Editing a minibinder against an F420-dependent oxidoreductase

Our target is a TIGR03668 family PPOX class F420-dependent oxidoreductase from Minwuia: MISKEEREFVLRRPLGHLGTADAGAAPHVMPVCFALEAAEIFIPIDEKPKGGDIRRLKRLRNIADNPRVCLMVDRYDPDWSGLGWVMLRGAAAIWERAADRAGAIELLRARYVQYQSMDLETRPLIVIRVDNVSSWGDLSR

Our starting binder has 79 residues: SPEEEEQEAKEKFVDLLQNAGDDERDEIVDAGKEYAEKSGDEDTINQVKLLEQAYEDGDEAAFQQARIFMLIFLPDDDQ

Predicted complex (target, then binder):
Amino acid sequence: MISKEEREFVLRRPLGHLGTADAGAAPHVMPVCFALEAAEIFIPIDEKPKGGDIRRLKRLRNIADNPRVCLMVDRYDPDWSGLGWVMLRGAAAIWERAADRAGAIELLRARYVQYQSMDLETRPLIVIRVDNVSSWGDLSR
Amino acid sequence: SPEEEEQEAKEKFVDLLQNAGDDERDEIVDAGKEYAEKSGDEDTINQVKLLEQAYEDGDEAAFQQARIFMLIFLPDDDQ
């Protein structure tokens, strides 16, 4: 499903862009940190909440209404022969239970020092089951 | 007011995070420290310390990752 080259390209990059949509197909795209293991993507909720309820975030409301999502990971290069991208599509779920999230949190903390001091255990986690991958360009770096 | 000072410090920091060039990294760090002090938020303080440490270490990859993380962490999500 995800080739070795596609996986390596994705994992070299700390940033992806998560696309979600509501029931009316209104799109929302934002940058995210993520981990990838097997065919699953783990995306934490890491914003400082305004108004106290992190579960009101648009991406969480969108996923509740429409589980189809996309993660784009790309490299820009002003020499366009160096461009490349991987697009990972799938169905998203929101994991609320701490026991379900513990392994994913460890993967995220291994990738991002920023999460080592942050309380991710009390927040929901977005999990994408990848079912479609497309890619283009130079994935060797 | 203290609330207005905190908001002004946040807006300055976010603007520098978004727009500052490679020769302005010290300004990014200085604005981050001012905002962290005014906010008193422990996560904000810790993330700004990581940004400052990366700057002091000359670790460009760590600095850019910390800078990007602050842009994800600080701005309000959409309404």
């Amino acid at each position: 499903m995800i080739s070795k080259e596609e996986r390596e390209f994705v994992l070299r990059r700390p940033l992806g862009h998560l696309g979600t949509a509501d029931a009316g197909a209104a799109p929302h795209v934002m940058p995210v940190c993520f981990a990838l293991e097997a065919a699953e993507i783990f995306i934490p909720i890491d914003e400082k909440p305004k108004g106290g309820d992190i579960r009101r975030l648009k991406r969480l409301r969108n996923i509740a209404d429409n589980p189809r999502v996309c993660l784009m990971v790309d490299r820009y290069d002003p020499d366009w022969s160096g461009l490349g991208w991987v697009m990972l599509r799938g169905a998203a779920a929101i994991w609320e239970r701490a026991a379900d999230r513990a392994g994913a949190i460890e993967l995220l903390r291994a990738r991002y020092v920023q999460y080592q001091s942050m309380d991710l255990e009390t927040r929901p986690l977005i999990v994408i089951r990848v079912d479609n991958v497309s890619s283009w360009g130079d994935l060797s770096r | 007011s203290p609330e207005e000072e905190e908001q002004e410090a946040k807006e300055k920091f976010v603007d520098l995070l978004q727009n500052a060039g490679d020769d302005e990294r010290d300004e990014i760090v200085d604005a981050g420290k001012e905002y962290a002090e005014k906010s008193g938020d422990e996560d904000t303080i810790n993330q700004v310390k990581l940004l400052e440490q990366a700057y002091e270490d000359g670790d460009e990859a760590a600095f850019q990752q910390a800078r990007i993380f602050m842009l994800i962490f600080l701005p309000d999500d959409d309404q």

The site combines hydrophobic target residues, including L15, P31, V32 and M118, with a charged stretch from D46 to R59 and the polar Q114. The binder approaches mainly with helices 3 and 4 and its C-terminal tail. All structures here are models, and every effect on binding is an estimate that no experiment has checked.

Variant 1. We begin with F69H/D77I. In helix 4, F69 rests against target D46, Q114, Y115 and M118, while D77 in the tail makes a salt bridge with target R59 and hydrogen-bonds to the K58 backbone. When you put these edits into the binder, predicted affinity falls sharply. No reliable binding pose emerges. A more polar ring suits a largely hydrophobic patch poorly, and isoleucine cannot form a salt bridge, so either edit could be responsible.

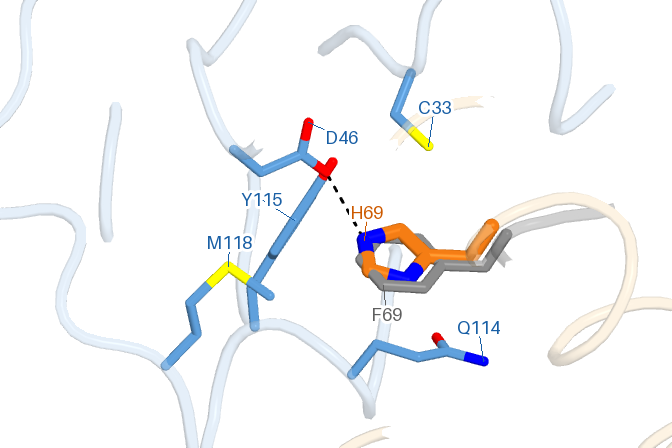
F69H near target C33, D46, Q114, Y115 and M118, with the old side chain in gray, the new one in orange and target residues in blue. Here and below, any dashes link polar atoms that lie close in one sampled model; the description keeps to bonds found in a majority of the models.

Variant 2. Next comes D41Q/L50D. D41, in a loop, touches target K48, and L50, in helix 3, lies against target V113 and Q114. Predicted affinity stands far below that of the best design so far, still our starting sequence. The model cannot place this binder with confidence. Putting a carboxylate against a valine is probably costly, though removing a negative charge beside a lysine may also contribute.

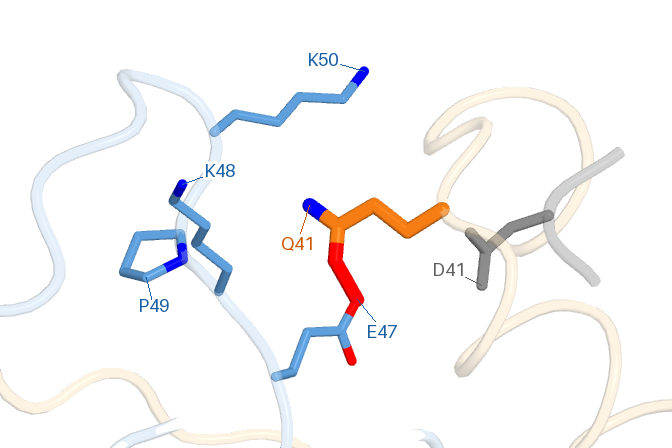
D41Q beside target E47, K48, P49 and K50.

Variant 3. In I72H/D76E, the helix 4 isoleucine being replaced sits on target P31 and V32, and the tail aspartate touches target K50. The prediction, in summary, is a large setback, with no trustworthy pose. D76E keeps its charge, so the likelier culprit is a polar imidazole on a hydrophobic surface, although the pair does not separate the two.

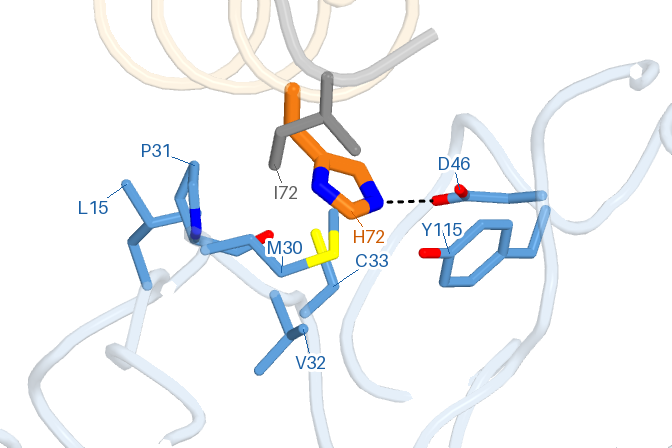
I72H among target L15, M30, P31, V32 and C33.

Variant 4. A66V/D78N changes two residues at the margins: A66 in helix 4 grazes target Q114, and D78 in the tail brushes target H28 and K58. With these edits, predicted affinity drops steeply, and the binding pose becomes uncertain. Such faint contacts do not explain the result, though valine may be too bulky for that spot in the helix.

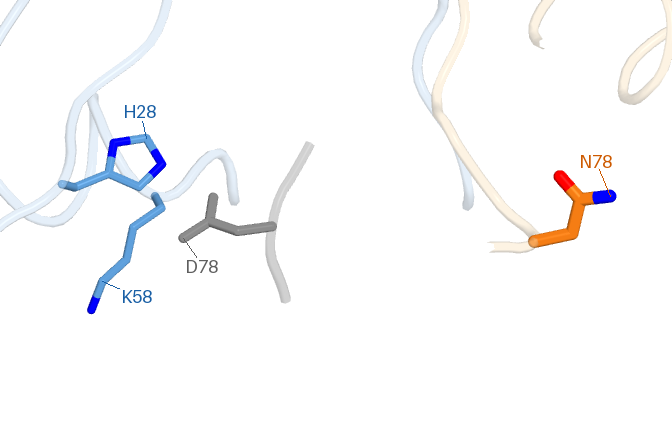
D78N near target H28 and K58, with the variant laid onto the earlier design's pose.

Variant 5. Now consider I68V/D77E. I68 in helix 4 meets target L15, and D77 pairs with target R59 while lying close to the like-charged E47. Predicted affinity stands about level with that of the best design so far. V68 still reaches L15. E77 gives up the aspartate's contacts, but hydrogen-bonds to target H28 and leans on M30, apparently an even trade. We keep neither edit.

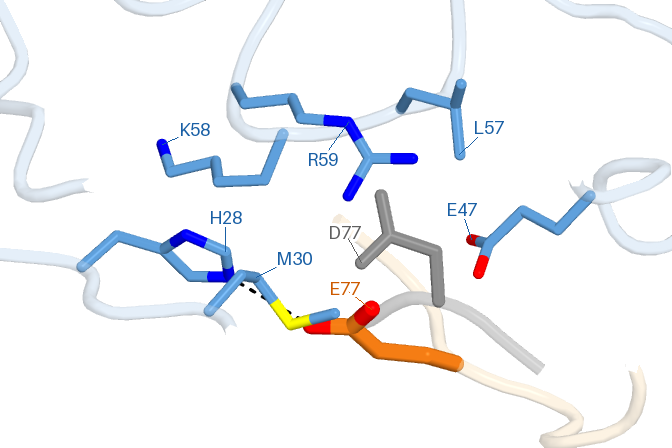
D77E among target H28, M30, E47, L57, K58 and R59.

Variant 6. Q47Y/L50T alters neighboring turns of helix 3. Q47 hydrogen-bonds to the backbone of target Q114, and L50 covers target V113 and Q114. This one comes out as a major predicted setback, and no dependable complex forms in the model. Tyrosine may crowd the site, or the short, polar threonine may leave V113 uncovered. Both replacements of L50 have now accompanied a large loss, each alongside another edit.

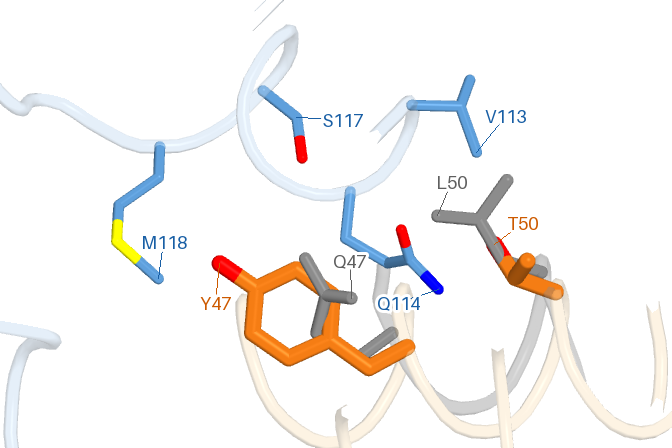
Q47Y/L50T facing target V113, Q114, S117 and M118.

Variant 7. K10R/D76S involves two neighbors of target K50: K10 in helix 1 brings a like charge near it, and D76 touches it. When you make these edits, predicted affinity holds. R10 hydrogen-bonds to the target K48 backbone, though it still faces positive charge, and S76 has no lasting partner. Helix 3 gains contacts with target S117 and D119, while binder I68 and I72 lose their hydrophobic ones. The changes seem to cancel, and the starting design stays.

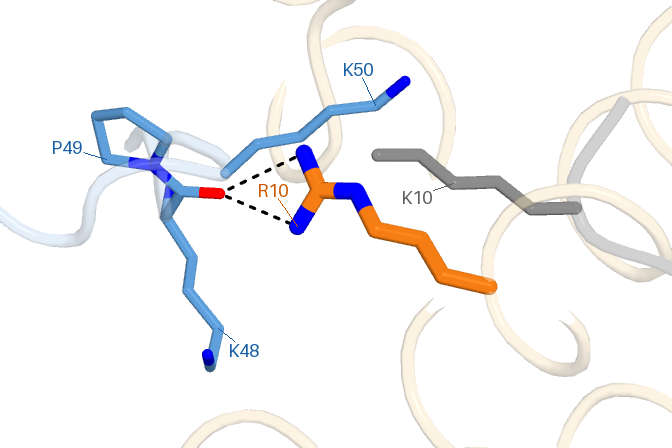
K10R beside target K48, P49 and K50.

Variant 8. I45K/L71M edits helices 3 and 4 at positions that have no consistent contact with the target. Predicted affinity is on a par with that of the best design so far. Neither new side chain engages the target, which probably explains the tolerance, even though binder D77 loses its contacts with target L57 and K58. These edits are set aside.

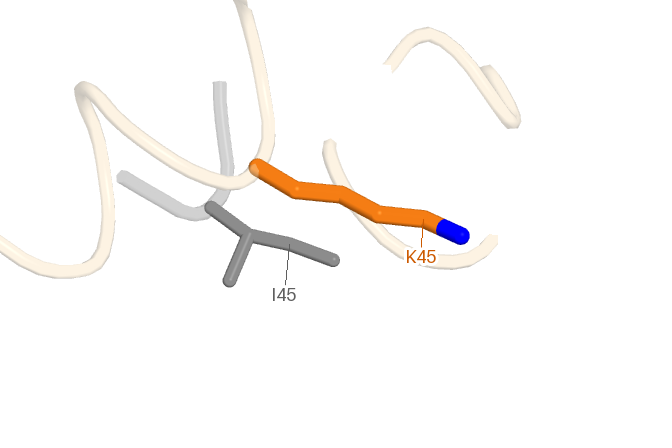
I45K, with no target residue close enough to be drawn.

Variant 9. D76L/D77N replaces two tail aspartates, one touching target K50, the other engaging target L57, K58 and R59. The summary here is a predicted setback. Neither replacement holds on to the target, and a new salt bridge from binder D43 to target K48 evidently does not compensate. Since a variant lacking the charge at 76 held level, losing the acid at 77 is the more plausible cause.

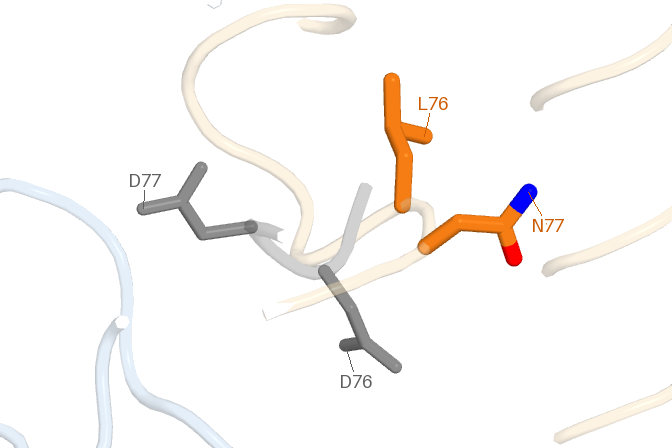
D76L/D77N, with the old binder laid onto the new pose and no target residue close enough to be drawn.

Variant 10. Take I72V/D78Y. I72 sits on target P31 and V32, while D78 only skims target H28 and K58. With this pair in the binder, predicted affinity rises greatly. V72 keeps both partners and adds target C33. Y78 lies against target P49, K50, I54, R56 and L57, and hydrogen-bonds to the backbone of K48 and K50. Binder I68 also reaches target P14. The smaller valine may let helix 4 settle while the ring anchors the tail, but we cannot divide the credit. Both edits are carried forward.

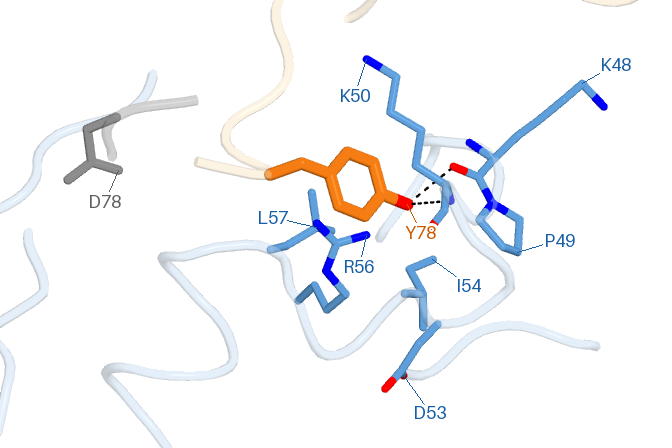
D78Y among target K48, P49, K50, I54, R56 and L57, with the old binder laid onto the new pose.

Variant 11. On that new background we try Q65D/Y78D. Q65 in helix 4 now hydrogen-bonds to the backbone of target R111, and Y78 has the contacts we just saw. Predicted affinity lands far below that of the best design so far. D65 scarcely reaches target Q114, and D78 only brushes the tyrosine's former neighbors. Aspartate is probably too short at both positions, and the nearby positive charges do not seem to rescue it.

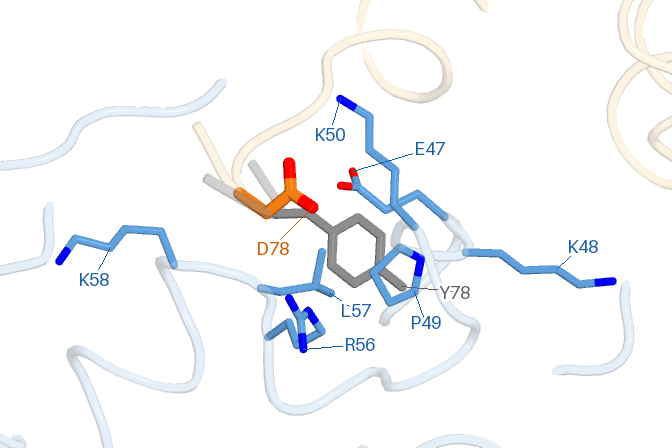
Y78D near target K48, P49, K50, R56, L57 and K58.

Variant 12. In Q47A/P75Q, the glutamine being removed hydrogen-bonds to the target Q114 backbone, and the proline, early in the tail, hardly meets target M30 and E47. In summary, we get a predicted improvement. A47 only grazes Q114, but Q75 settles against target M30 and P31 and hydrogen-bonds to the P31 backbone. Binder L50, Q65 and F69 pick up contacts with target V113, Q114 and Y112, respectively, while the tail lets go of target K50. A closer fit along the helices may combine with the new contacts at 75. We keep both edits.

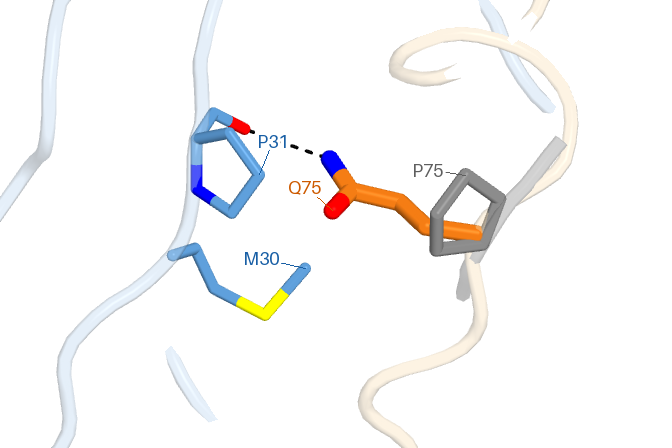
P75Q beside target M30 and P31.

Variant 13. A66G/Q75N shortens two side chains: A66, at the edge of target Q114, and Q75, which meets target M30 and P31. When you introduce them, predicted affinity barely moves. G66 remains peripheral, and N75 keeps only M30. That suggests the hydrogen bond to P31 is dispensable here. The best design so far is unchanged.

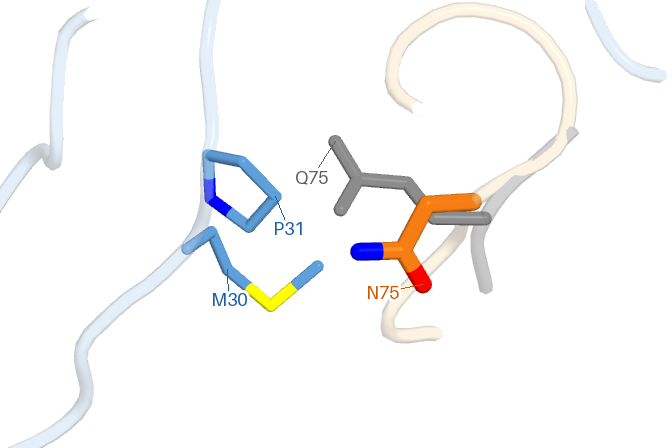
Q75N beside target M30 and P31.

Variant 14. Next is Q75R/Y78L. Q75 engages target M30 and P31, and Y78, in this model, rests on target R56 and L57. Predicted affinity stands level with that of the best design so far. R75 preserves the glutamine's contacts and adds salt bridges to target D46 and E47, although it approaches the positive R59. L78 finds no stable partner. The salt bridges may offset the missing ring, and neither edit is adopted.

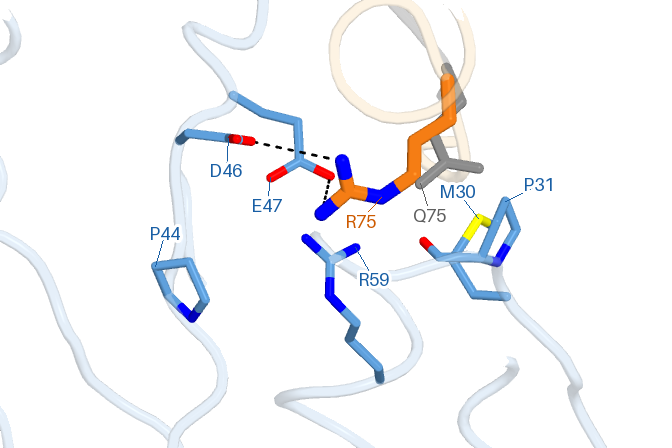
Q75R among target M30, P31, D46, E47 and R59.

Variant 15. With F69Y/D76N, we edit a ring nestled among target C33, Y112, Q114, Y115 and M118, and an aspartate that now has no regular partner. The predicted result is a setback. Y69 hydrogen-bonds to target D46 but loses Y112 and M118, while N76 just brushes target E47. Binder Q75 also loses its hydrogen bond to target P31. The hydroxyl may pull the ring out of its hydrophobic seat, costing more than the new bond returns.

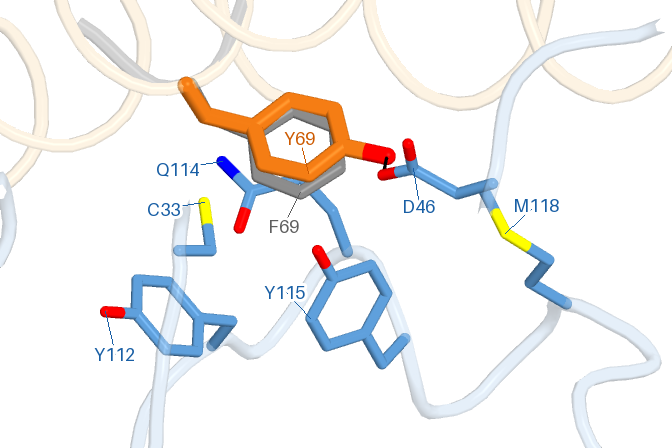
F69Y among target C33, D46, Y112, Q114, Y115 and M118.

Variant 16. Q65D/V72L changes helix 4, where Q65 hydrogen-bonds to target Q114 and V72 fits against target P31, V32 and C33. Put these into the binder and predicted affinity falls a long way. D65 loses the hydrogen bond. L72 keeps the valine's partners and even adds target L15, so extra contact is no guarantee. Leucine may be too bulky, but Q65D has also appeared in an earlier large loss and could account for this one.

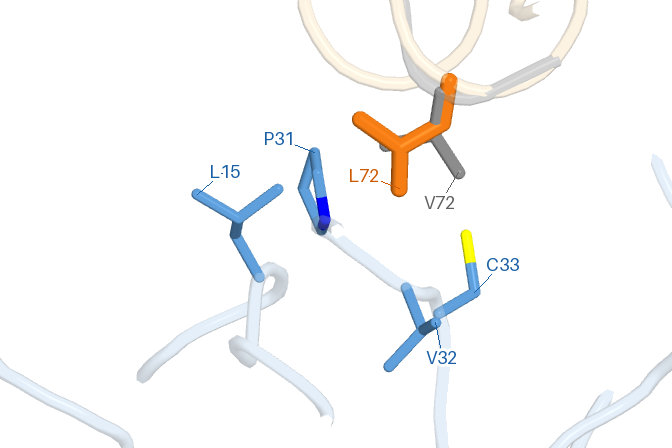
V72L against target L15, P31, V32 and C33.

Variant 17. Consider L71Q/Q79N. L71 in helix 4 makes no sustained target contact, and the terminal Q79 lightly touches target R56 and K58. Predicted affinity stands above that of the best design so far. Q71 stays clear of the target, and N79 only skims target K58 and R61, so their own contacts explain little. Binder Y78, however, regains its packing and backbone hydrogen bond with target K50, suggesting an indirect effect on the tail. Both edits go forward.

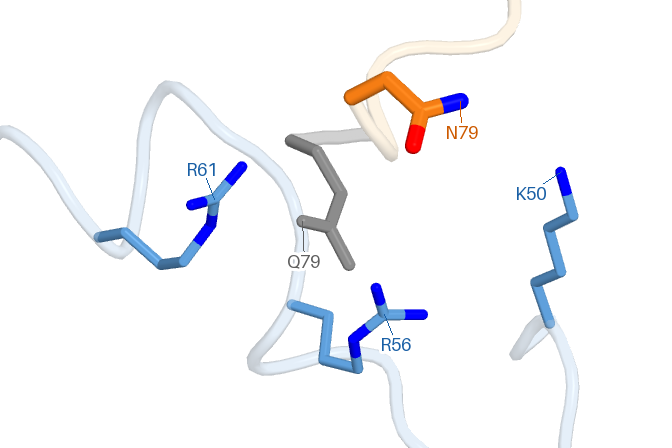
Q79N near target K50, R56 and R61.

Variant 18. In V72L/Q75M, the valine being replaced contacts target P31, V32 and C33, and the glutamine meets target M30 and hydrogen-bonds to the P31 backbone. The summary is a large predicted setback. L72 loses C33, M75 retains only packing against P31, and binder Y78 loses its hydrogen bond to target K48, though binder D43 gains a salt bridge with target R123. Leucine at 72 has now accompanied two steep losses, hinting at limited room, but methionine may share the blame. We keep neither edit.

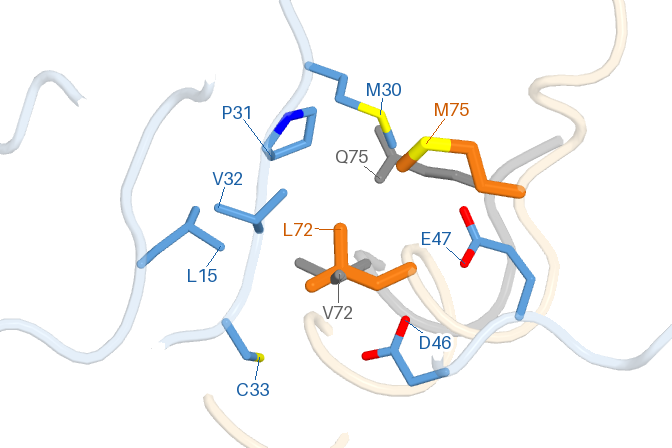
V72L/Q75M near target L15, M30, P31, V32 and C33.

The overall best is variant 17, carrying Q47A/L71Q/I72V/P75Q/D78Y/Q79N. It has a confidently modeled interface and is predicted to bind far better than the starting design.

Here is its sequence: SPEEEEQEAKEKFVDLLQNAGDDERDEIVDAGKEYAEKSGDEDTINAVKLLEQAYEDGDEAAFQQARIFMQVFLQDDYN

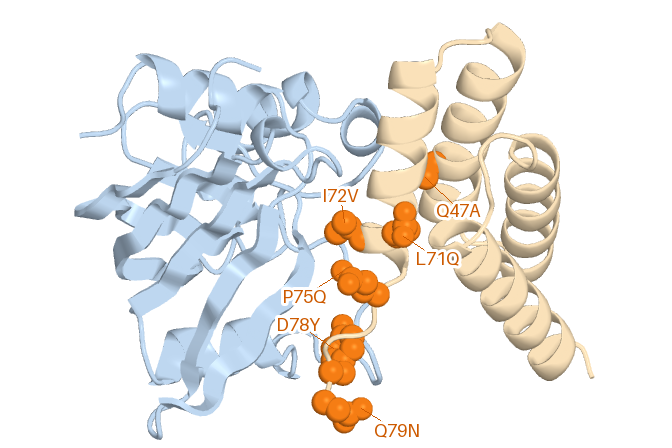
The final complex, with the target in pale blue, the binder in pale orange and the side chains that differ from the start as orange spheres.

So what does this target want from a binder? The predictions favor a well-fitted hydrophobic center: phenylalanine at binder position 69 against target Y112, Y115 and M118, valine at 72 against target P31, V32 and C33, and leucine at 50 against target V113. Binder I68 and F73 extend that surface to target L15 and M118. At its edge, glutamine at 65 has the reach to hydrogen-bond to target Q114, while 47 can be as small as alanine.

In the tail, they favor an acid at 77, with aspartate pairing with target R59, and a tyrosine at 78 that both packs against target P49, I54 and L57 and hydrogen-bonds to the nearby backbone. Position 75 accepts glutamine, asparagine or arginine, and the variant with arginine there holds level even without the tyrosine.

They disfavor polar or charged replacements at 50, histidine or tyrosine at 69, histidine or leucine at 72, aspartate at 65 or 78, and loss of the acid at 77. Because every edit came with a partner, each of these preferences remains an inference from the modeled pairs.